Client: The target is a DUF4232 domain-containing protein from Streptosporangiales: MKALIVTGAMLGTIAAATVPAQAAGAQAEAQPVQCTAGRLKAQVGRIDPAAGNRFAPLVLTNVSGRSCWTRGFVGLIMIDAHRDALTTRVRRDGPAGPRVVLAPGGRAVARLHWGAVETGAETSCPAPSGLLVIPPDERAFLDIPFKADRVCDHGLIRVGPLKKG

The starting binder is a nanobody, numbered sequentially along its chain: QVQLVESGGGLVQAGGSLRLSCAASGLTFGSHATGWFRQAPGKEREFVAAIDSGGSTYYADSVKGRFTISRDNSKNTQYLQMNSLKPEDTAVYYCAAIRITSGNEEIFKLYWGQGTQVTVSS

In silico complex, binder last:
């Protein structure tokens, strides 16, 4: 019988100072969804006259708690003081711009332009008190105040692309 | 021709329920902006509810939690389920749809149904 002496010399592990691994996991950021009517509030800003022309910003504000994107042109329907729809002709003014990402509270602005002088055989012009705003690629609308004395050329409104405001 | 026909109105006791229907011909609800409005006596026509392209629903503050808008594309019909009705909900309810005619200009035309009366008694 030979006695086996096993001296367990634990060799001192050089404690490599393990730098705590910071979790360098790139969290996949959720891509923002498109801004829908329920995420937005709309407002027409101050109307600036220029001879027979009128200009106003249409401001869309992201009132949700999440970022959303928008791009392109709104649809519009003018509403009179009796809440009846006025014929509205929308002409897109310029090319669509890039996508606009709106953080919570972020704004997108479309430039509105219309004439206030009768054209051709026109004897009167629509006088809206409200506006239905249809966001791009949307099938719902925002109902907002819009007071203008006259929108001539049979209710023609030129609408610029939505841009970050 | 676009026609919107509402049904399902009537007299109901406060706290009761009604379901309004709006059947369309000449347009397809699933591809147009649509919703419900109402007009109480002596008041302006006001927004009630809409359903967007993603199926999300939107409501006037006065009806949130009580009313539910829905759409059945196979029947080309939209609905307004009205629960916990109050006397203040008494109005003519209108179905609304927006047709877009595309071209060099976009022409937006709003269509209304003839309306259906809802009367909520106390």
């Amino acid at each position: 019988m030979k006695a086996l002496i096993v001296t367990g010399a634990m060799l001192g592990t050089i404690a490599a100072a393990t730098v705590p691994a910071q979790a360098a996991g790139a969290q996949a950021e959720a891509q923002p969804v498109q801004c829908t009517a329920g995420r937005l509030k709309a407002q027409v800003g101050r109307i600036d006259p220029a001879a027979g022309n009128r200009f106003a910003p249409l401001v869309l504000t992201n009132v949700s708690g999440r970022s959303c994107w928008t791009r392109g042109f709104v649809g519009l329907i003018m509403i009179d003081a009796h809440r009846d729809a006025l014929t509205t002709r929308v002409r897109r003014d310029g090319p669509a711009g890039p996508r606009v990402v709106l953080a919570p509270g972020g704004r997108a602005v479309a430039r509105l332009h219309w004439g206030a002088v009768e054209t051709g055989a026109e004897t009167s012009c629509p006088a809206p008190s409200g506006l239905l705003v249809i966001p791009p690629d949307e099938r719902a609308f925002l109902d907002i105040p819009f007071k203008a004395d006259r929108v001539c050329d049979h209710g023609l409104i030129r609408v610029g692309p939505l841009k970050k405001g | 021709q676009v026609q919107l026909v509402e049904s399902g109105g009537g007299l109901v006791q406060a706290g009761g329920s009604l379901r309004l229907s709006c059947a369309a011909s000449g347009l397809t609800f699933g591809s147009h902006a649509t919703g419900w409005f109402r007009q109480a006596p002596g008041k302006e026509r006001e927004f009630v509810a809409a359903i967007d392209s993603g199926g999300s629903t939107y409501y006037a503050d006065s009806v949130k939690g009580r009313f539910t808008i829905s759409r059945d594309n196979s029947k080309n019909t939209q609905y307004l389920q009205m629960n916990s009705l109050k006397p203040e909900d008494t109005a003519v309810y209108y179905c609304a749809a927006i047709r877009i005619t595309s071209g060099n200009e976009e022409i937006f035309k709003l269509y209304w149904g003839q309306g259906t009366q809802v009367t909520v008694s106390s």

Where does it sit?

Consultant: It covers a target loop from Asp137 to Phe141, a hydrophobic patch around Ile77 and Ile134, and a strand bearing Arg89, Arg91 and Arg92. The nanobody's CDR1 and CDR2 loops face the target loop, while CDR3 reaches the patch and the strand. All structures and binding effects here come from computation, not measurement.

Client: The first round changes the binder's His32 to Glu in CDR1, Asp52 to Ser in CDR2 and Ile100 to Gln in CDR3. His32 grazes the target's Arg139, Asp52 lies against its Glu138, and Ile100 has no steady contact. Is this likely to strengthen predicted binding?

Consultant: Yes, likely, and all three edits carry forward. Glu32 forms a salt bridge with Arg139, Ser52 touches Glu138 without a like charge, and Gln100 brushes Arg139. Better charge matching plausibly outweighs the loss of two backbone hydrogen bonds to Arg139, though no single edit can take the credit.

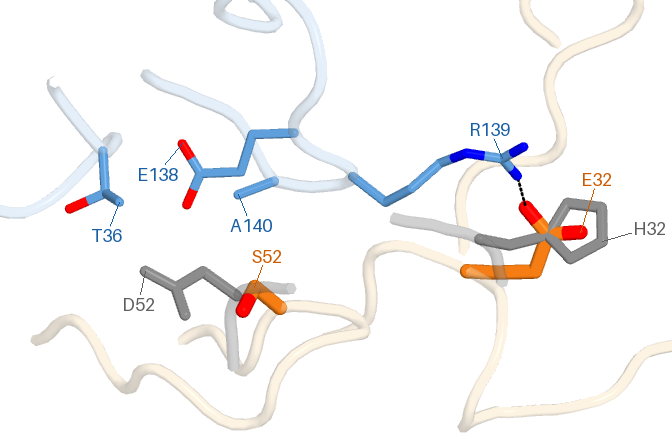
Asp52 to Ser and His32 to Glu near the target's Glu138 and Arg139, with old side chains gray, new ones orange and target residues blue. These views use one predicted model apiece and draw its polar contacts as dashes; the description keeps to bonds found in a majority of the models.

Client: Next is Thr34 to Lys, in CDR1 of the best design so far. The threonine only skims the target's Phe141. Upgrade or downgrade?

Consultant: A predicted downgrade, so Thr34 stays. No reliable bound arrangement emerges, which leaves no contacts to explain the result.

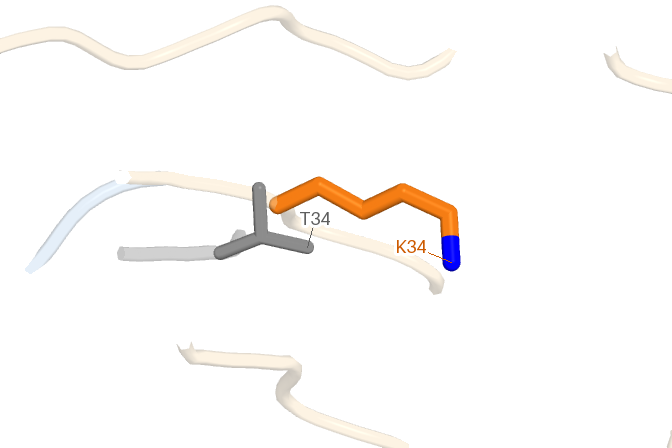
Thr34 to Lys, with no target residue close enough to be drawn.

Client: Take Ser31 to Arg, Phe108 to Leu and Lys109 to Tyr. Ser31's backbone hydrogen-bonds to the target's Arg139. In CDR3, Phe108 rests on Gly75, Ile77, Val90 and Ile134, and Lys109 grazes Ile77. Does this improve predicted binding?

Consultant: No, it makes it much worse, and the edits are dropped. The complex cannot be placed with confidence. Leucine may underfill the ring's space, or Arg31 may repel Arg139, but both are guesses.

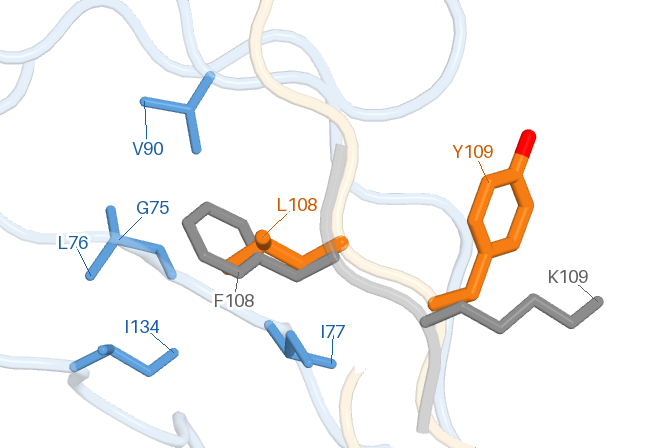
Phe108 to Leu and Lys109 to Tyr, with the target's Gly75, Ile77, Val90 and Ile134.

Client: In CDR2, Ser53 now has only a glancing contact with the target's Arg139. Is modelled binding diminished with Ser53 to Asp?

Consultant: No, it is predicted to be greatly enhanced, giving a new best design so far. Asp53 nestles against Arg139 and hydrogen-bonds to its backbone, including through its own backbone. The binder's Tyr58 also gains a hydrogen bond to the backbone of Phe141. This lone edit earns the credit. No salt bridge appears at Asp53, so I infer that it helps mainly by seating CDR2 against the target loop.

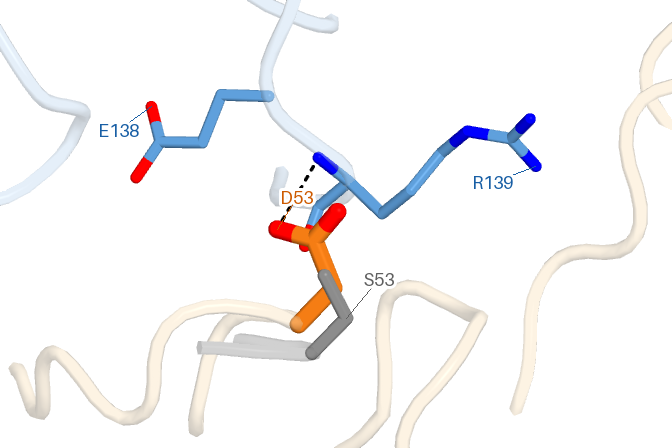
Ser53 to Asp beside the target's Glu138 and Arg139.

Client: Now Ala33 to Arg and Thr34 to Val, in CDR1. Ala33 tucks against the target's Arg139, Ala140 and Phe141, and Thr34 skims Phe141. Is the pair predicted to strengthen binding?

Consultant: No, it is expected to weaken it greatly and is set aside. Arg33 hydrogen-bonds to the backbone of Glu138 but puts positive charge beside Arg139, and Glu32 loses its salt bridge. Val34 has no steady contact. A long, positive side chain seems ill suited to alanine's close quarters.

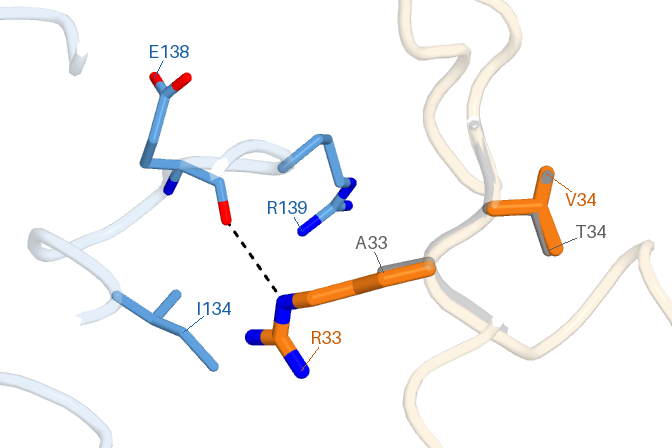
Ala33 to Arg and Thr34 to Val near the target's Ile134, Glu138 and Arg139, with the old binder laid onto the new pose.

Client: Consider Ser52 to Asp, Ile98 to Val and Ile107 to Pro. Ser52 touches the target's Glu138. In CDR3, Ile98 meets Ile77 and Phe141, and Ile107 meets Arg89. Is that a step up or down?

Consultant: A large step down in predicted binding, with no dependable pose, so none is kept. Asp52 could restore the repulsion with Glu138, valine offers less hydrophobic surface, and proline constrains the backbone. Their shares cannot be separated.

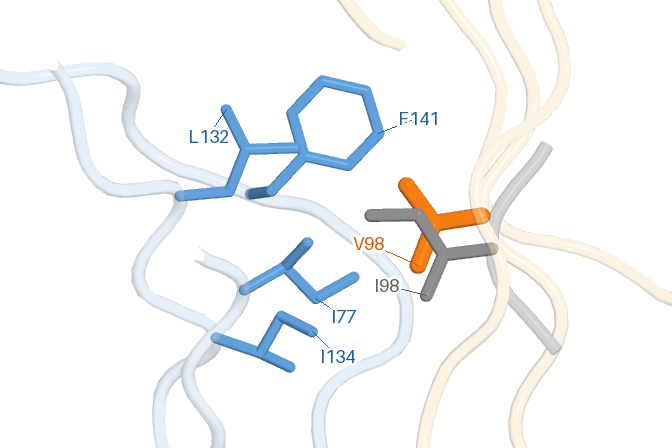
Ile98 to Val, with the target's Ile77, Leu132, Ile134 and Phe141.

Client: What about Ser31 to Asp and Glu106 to Leu? Ser31 now just brushes the target's Arg139. Glu106, in CDR3, lies against Val90, pairs with it backbone to backbone, and forms a salt bridge with Arg92. Does computed binding improve?

Consultant: No, it is predicted to worsen, and both edits are discarded. Asp31 still only brushes Arg139. Leu106 keeps the backbone hydrogen bond but cannot make the salt bridge, which is the likeliest cost.

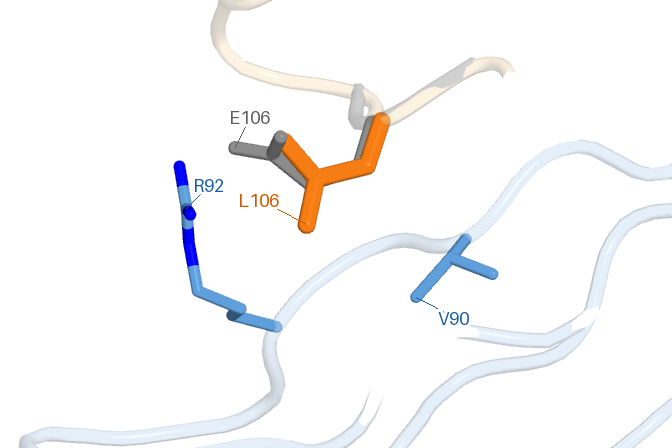
Glu106 to Leu beside the target's Val90 and Arg92.

Client: Then Asp53 to Leu and Glu105 to Thr. Asp53 hydrogen-bonds to the backbone of the target's Arg139, while Glu105, in CDR3, forms salt bridges with Arg89 and Arg91. Is modelled binding diminished?

Consultant: Yes, sharply in the prediction, so neither carries forward. Leu53 touches Arg139 without the hydrogen bonds. Thr105 touches Arg89 and hydrogen-bonds to Arg91, but both salt bridges vanish, as does Glu32's. Mere contact appears a poor substitute for those polar links.

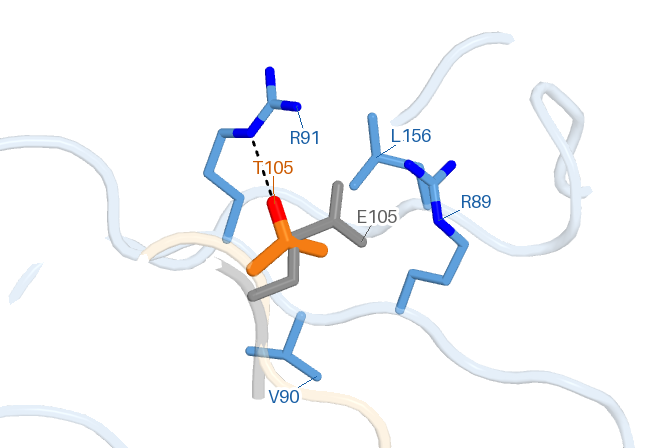
Glu105 to Thr beside the target's Arg89 and Arg91.

Client: Another round combines Ile51 to Val, Glu105 to Gly and Phe108 to Leu. Ile51, in CDR2, grazes the target's Arg139, Glu105 pairs with Arg89 and Arg91, and Phe108 covers the hydrophobic patch. Are these expected to strengthen binding?

Consultant: No, they probably weaken it severely and are left behind. The pose is too uncertain to read. Giving up both an acid facing arginines and a ring facing hydrophobic residues is a plausible cause.

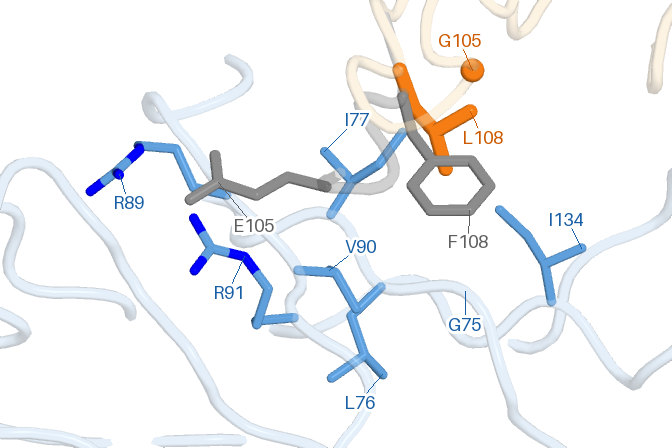
Phe108 to Leu and Glu105 to Gly, with the target's Ile77, Arg89, Arg91 and Ile134.

Client: Within CDR2, take Ile51 to Leu and Tyr58 to Phe. Ile51 hardly reaches the target's Arg139. Tyr58 lies across Ala37, Gly38, Ala140 and Phe141 and hydrogen-bonds to Phe141's backbone. Upgrade or downgrade?

Consultant: A large predicted downgrade, and the pair is dropped. Leu51 has no steady contact. Phe58 loses the hydrogen bond and shifts to Thr36 and Glu138, while the binder's Phe47 and Ala50 leave Phe141. Asp53 gains a salt bridge with Arg139, apparently too little compensation. Tyrosine's hydroxyl may help hold this region in place.

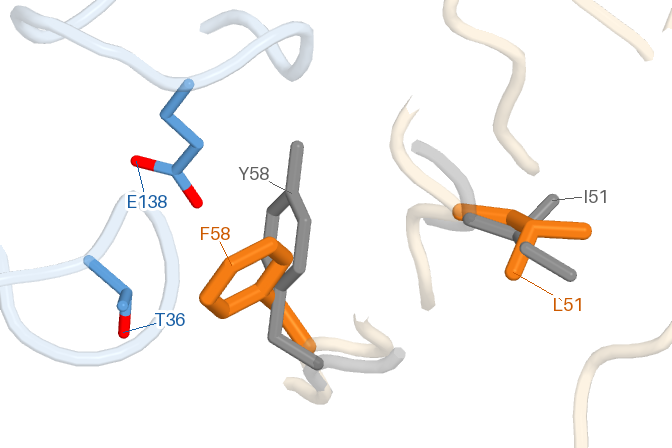
Tyr58 to Phe and Ile51 to Leu near the target's Thr36 and Glu138, with the old binder laid onto the new pose.

Client: Suppose we change Asp53 to Glu, Ile98 to Phe and Glu105 to Asn. Asp53 holds the backbone of the target's Arg139, Ile98 meets Ile77 and Phe141, and Glu105 pairs with Arg89 and Arg91. Does predicted binding improve?

Consultant: No, it becomes far worse, with no trustworthy pose, so we keep none. Glutamate may be too long at 53, phenylalanine may crowd its neighbours, and asparagine lacks the charge. Any of these could be responsible.

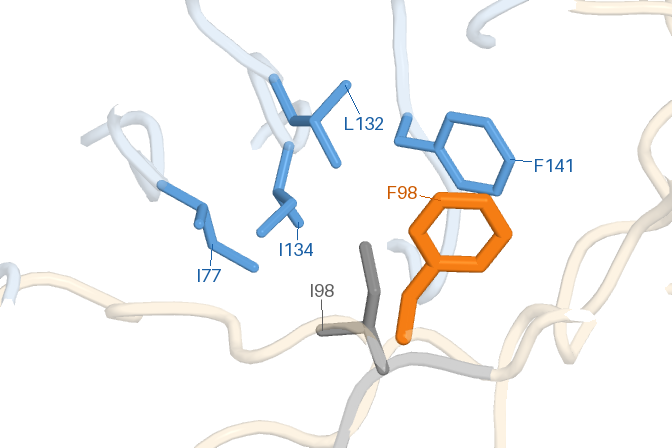
Ile98 to Phe near the target's Ile77, Ile134 and Phe141, with the variant laid onto the earlier design's pose.

Client: Next come Gly54 to Lys and Glu105 to Asp. Gly54, in CDR2, has no steady contact, and Glu105 has its salt bridges with the target's Arg89 and Arg91. Is computed binding diminished?

Consultant: No, it is predicted to be enhanced, and this becomes the best design so far. Asp105 keeps both salt bridges despite being shorter. Lys54 rests against Glu138, and the binder's Ser52 gains a hydrogen bond to that residue. Lysine's charge may suit this acidic neighbour, although no salt bridge appears and either edit could supply the gain.

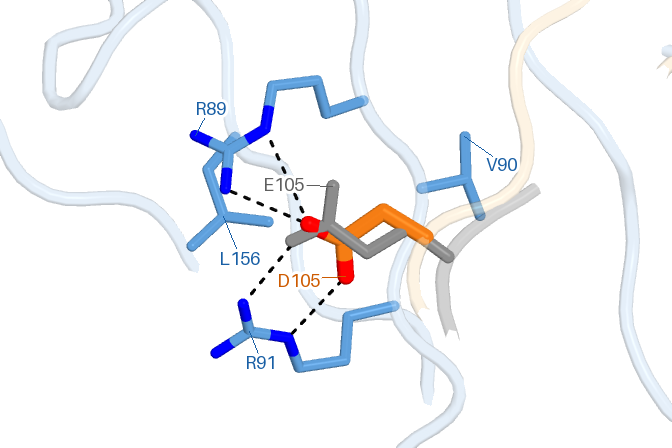
Glu105 to Asp beside the target's Arg89 and Arg91.

Client: On that design, try Thr34 to Asp with Tyr58 to Phe. Thr34 skims the target's Phe141, and Tyr58 hydrogen-bonds to its backbone while covering Ala37, Gly38 and Ala140. Are these edits expected to strengthen binding?

Consultant: No, it is predicted to be much weaker, and both edits go. Asp34 has no steady contact. Phe58 keeps most of the packing and adds Thr36 and Glu138, but loses Phe141. Glu32's salt bridge and Lys54's contact also disappear. The missing hydroxyl is again a suspect, though again it has company.

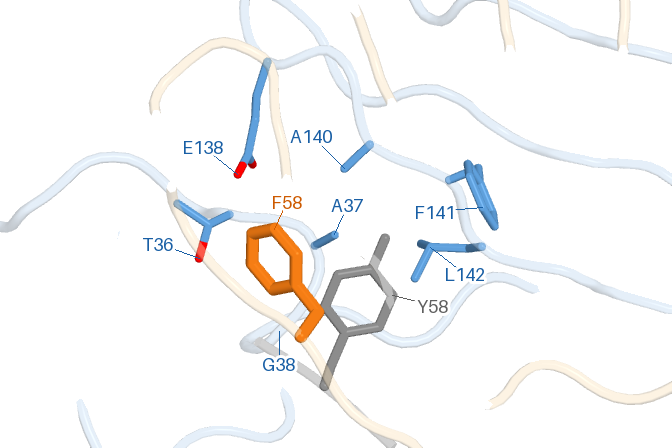
Tyr58 to Phe among the target's Thr36, Ala37, Gly38, Glu138, Ala140 and Phe141.

Client: How about Asp53 to Tyr and Ile98 to Lys? Asp53 is hydrogen-bonded to the target's Arg139, and Ile98 sits against Ile77 and Phe141. Is the variant an upgrade or a downgrade?

Consultant: A steep downgrade in the prediction, so it is set aside. No convincing complex emerges. Lysine would bring charge into a hydrophobic patch, and tyrosine may be too bulky for aspartate's place.

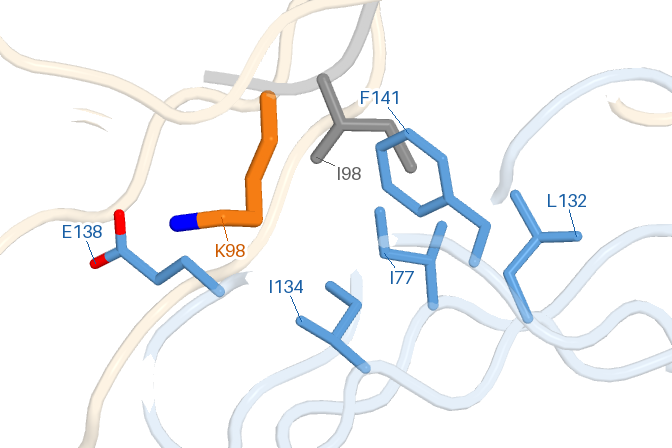
Ile98 to Lys, with the target's Ile77, Leu132, Ile134 and Phe141.

Client: Now Tyr58 to Gln and Phe108 to Val. Tyr58 spans the target's Ala37, Gly38, Ala140 and Phe141, with its hydrogen bond to Phe141. Phe108 covers Gly75, Ile77 and Ile134. Does this improve modelled binding?

Consultant: No, predicted binding is far worse, and neither edit stays. Gln58 keeps the hydrogen bond but packs only against Ala37. Val108 no longer reaches Gly75, and the binder's Ile98 loses Ile77. The hydrogen bond alone seems insufficient when both rings are gone.

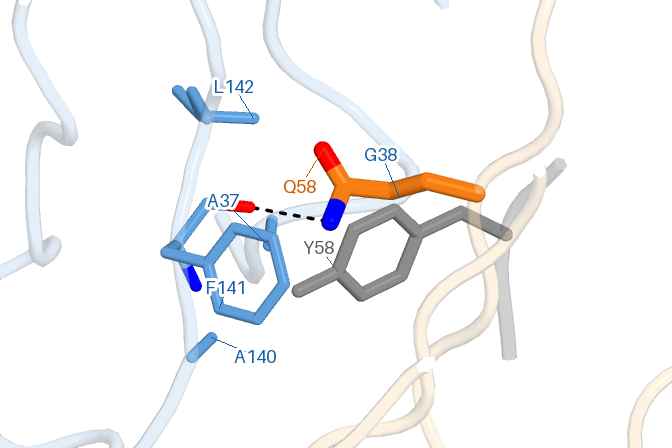
Tyr58 to Gln beside the target's Ala37, Gly38, Ala140 and Phe141.

Client: Which design is best overall?

Consultant: The one carrying His32 to Glu, Asp52 to Ser, Ser53 to Asp, Gly54 to Lys, Ile100 to Gln and Glu105 to Asp. It is predicted to bind far better than the start, with a confidently modelled interface. Its sequence is: QVQLVESGGGLVQAGGSLRLSCAASGLTFGSEATGWFRQAPGKEREFVAAISDKGSTYYADSVKGRFTISRDNSKNTQYLQMNSLKPEDTAVYYCAAIRQTSGNDEIFKLYWGQGTQVTVSS

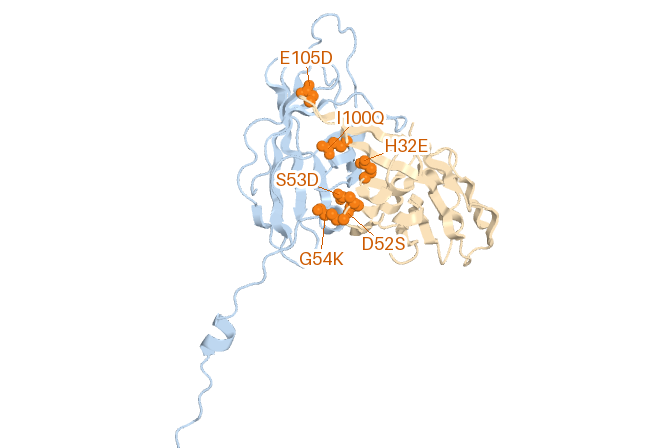
The whole final complex, with the target pale blue, the binder pale orange and side chains that differ from the start as orange spheres.

Client: What does this target want from a binder?

Consultant: At the target loop, the predictions favor Asp53 against the backbone of Arg139, the best isolated evidence here. They also favor an acid at 32 for that arginine's charge, a small Ala33, and neutral Ser52 with Lys54 beside Glu138. Tyrosine at 58 supplies both a ring and a hydrogen bond, while the binder's Phe37, Phe47 and Ala50 surround the target's Phe141.

In CDR3, they favor Ile98 and aromatic Phe108 on the hydrophobic patch, Asp or Glu at 105 for Arg89 and Arg91, and Glu106 for Arg92.

They disfavor lysine at 34, like charges beside Glu138 or Arg139, bulk at 33 or 53, charge or a size change at 98, and removing the rings or the CDR3 acids. Apart from lysine at 34, those warnings come from combined edits, so each remains an inference.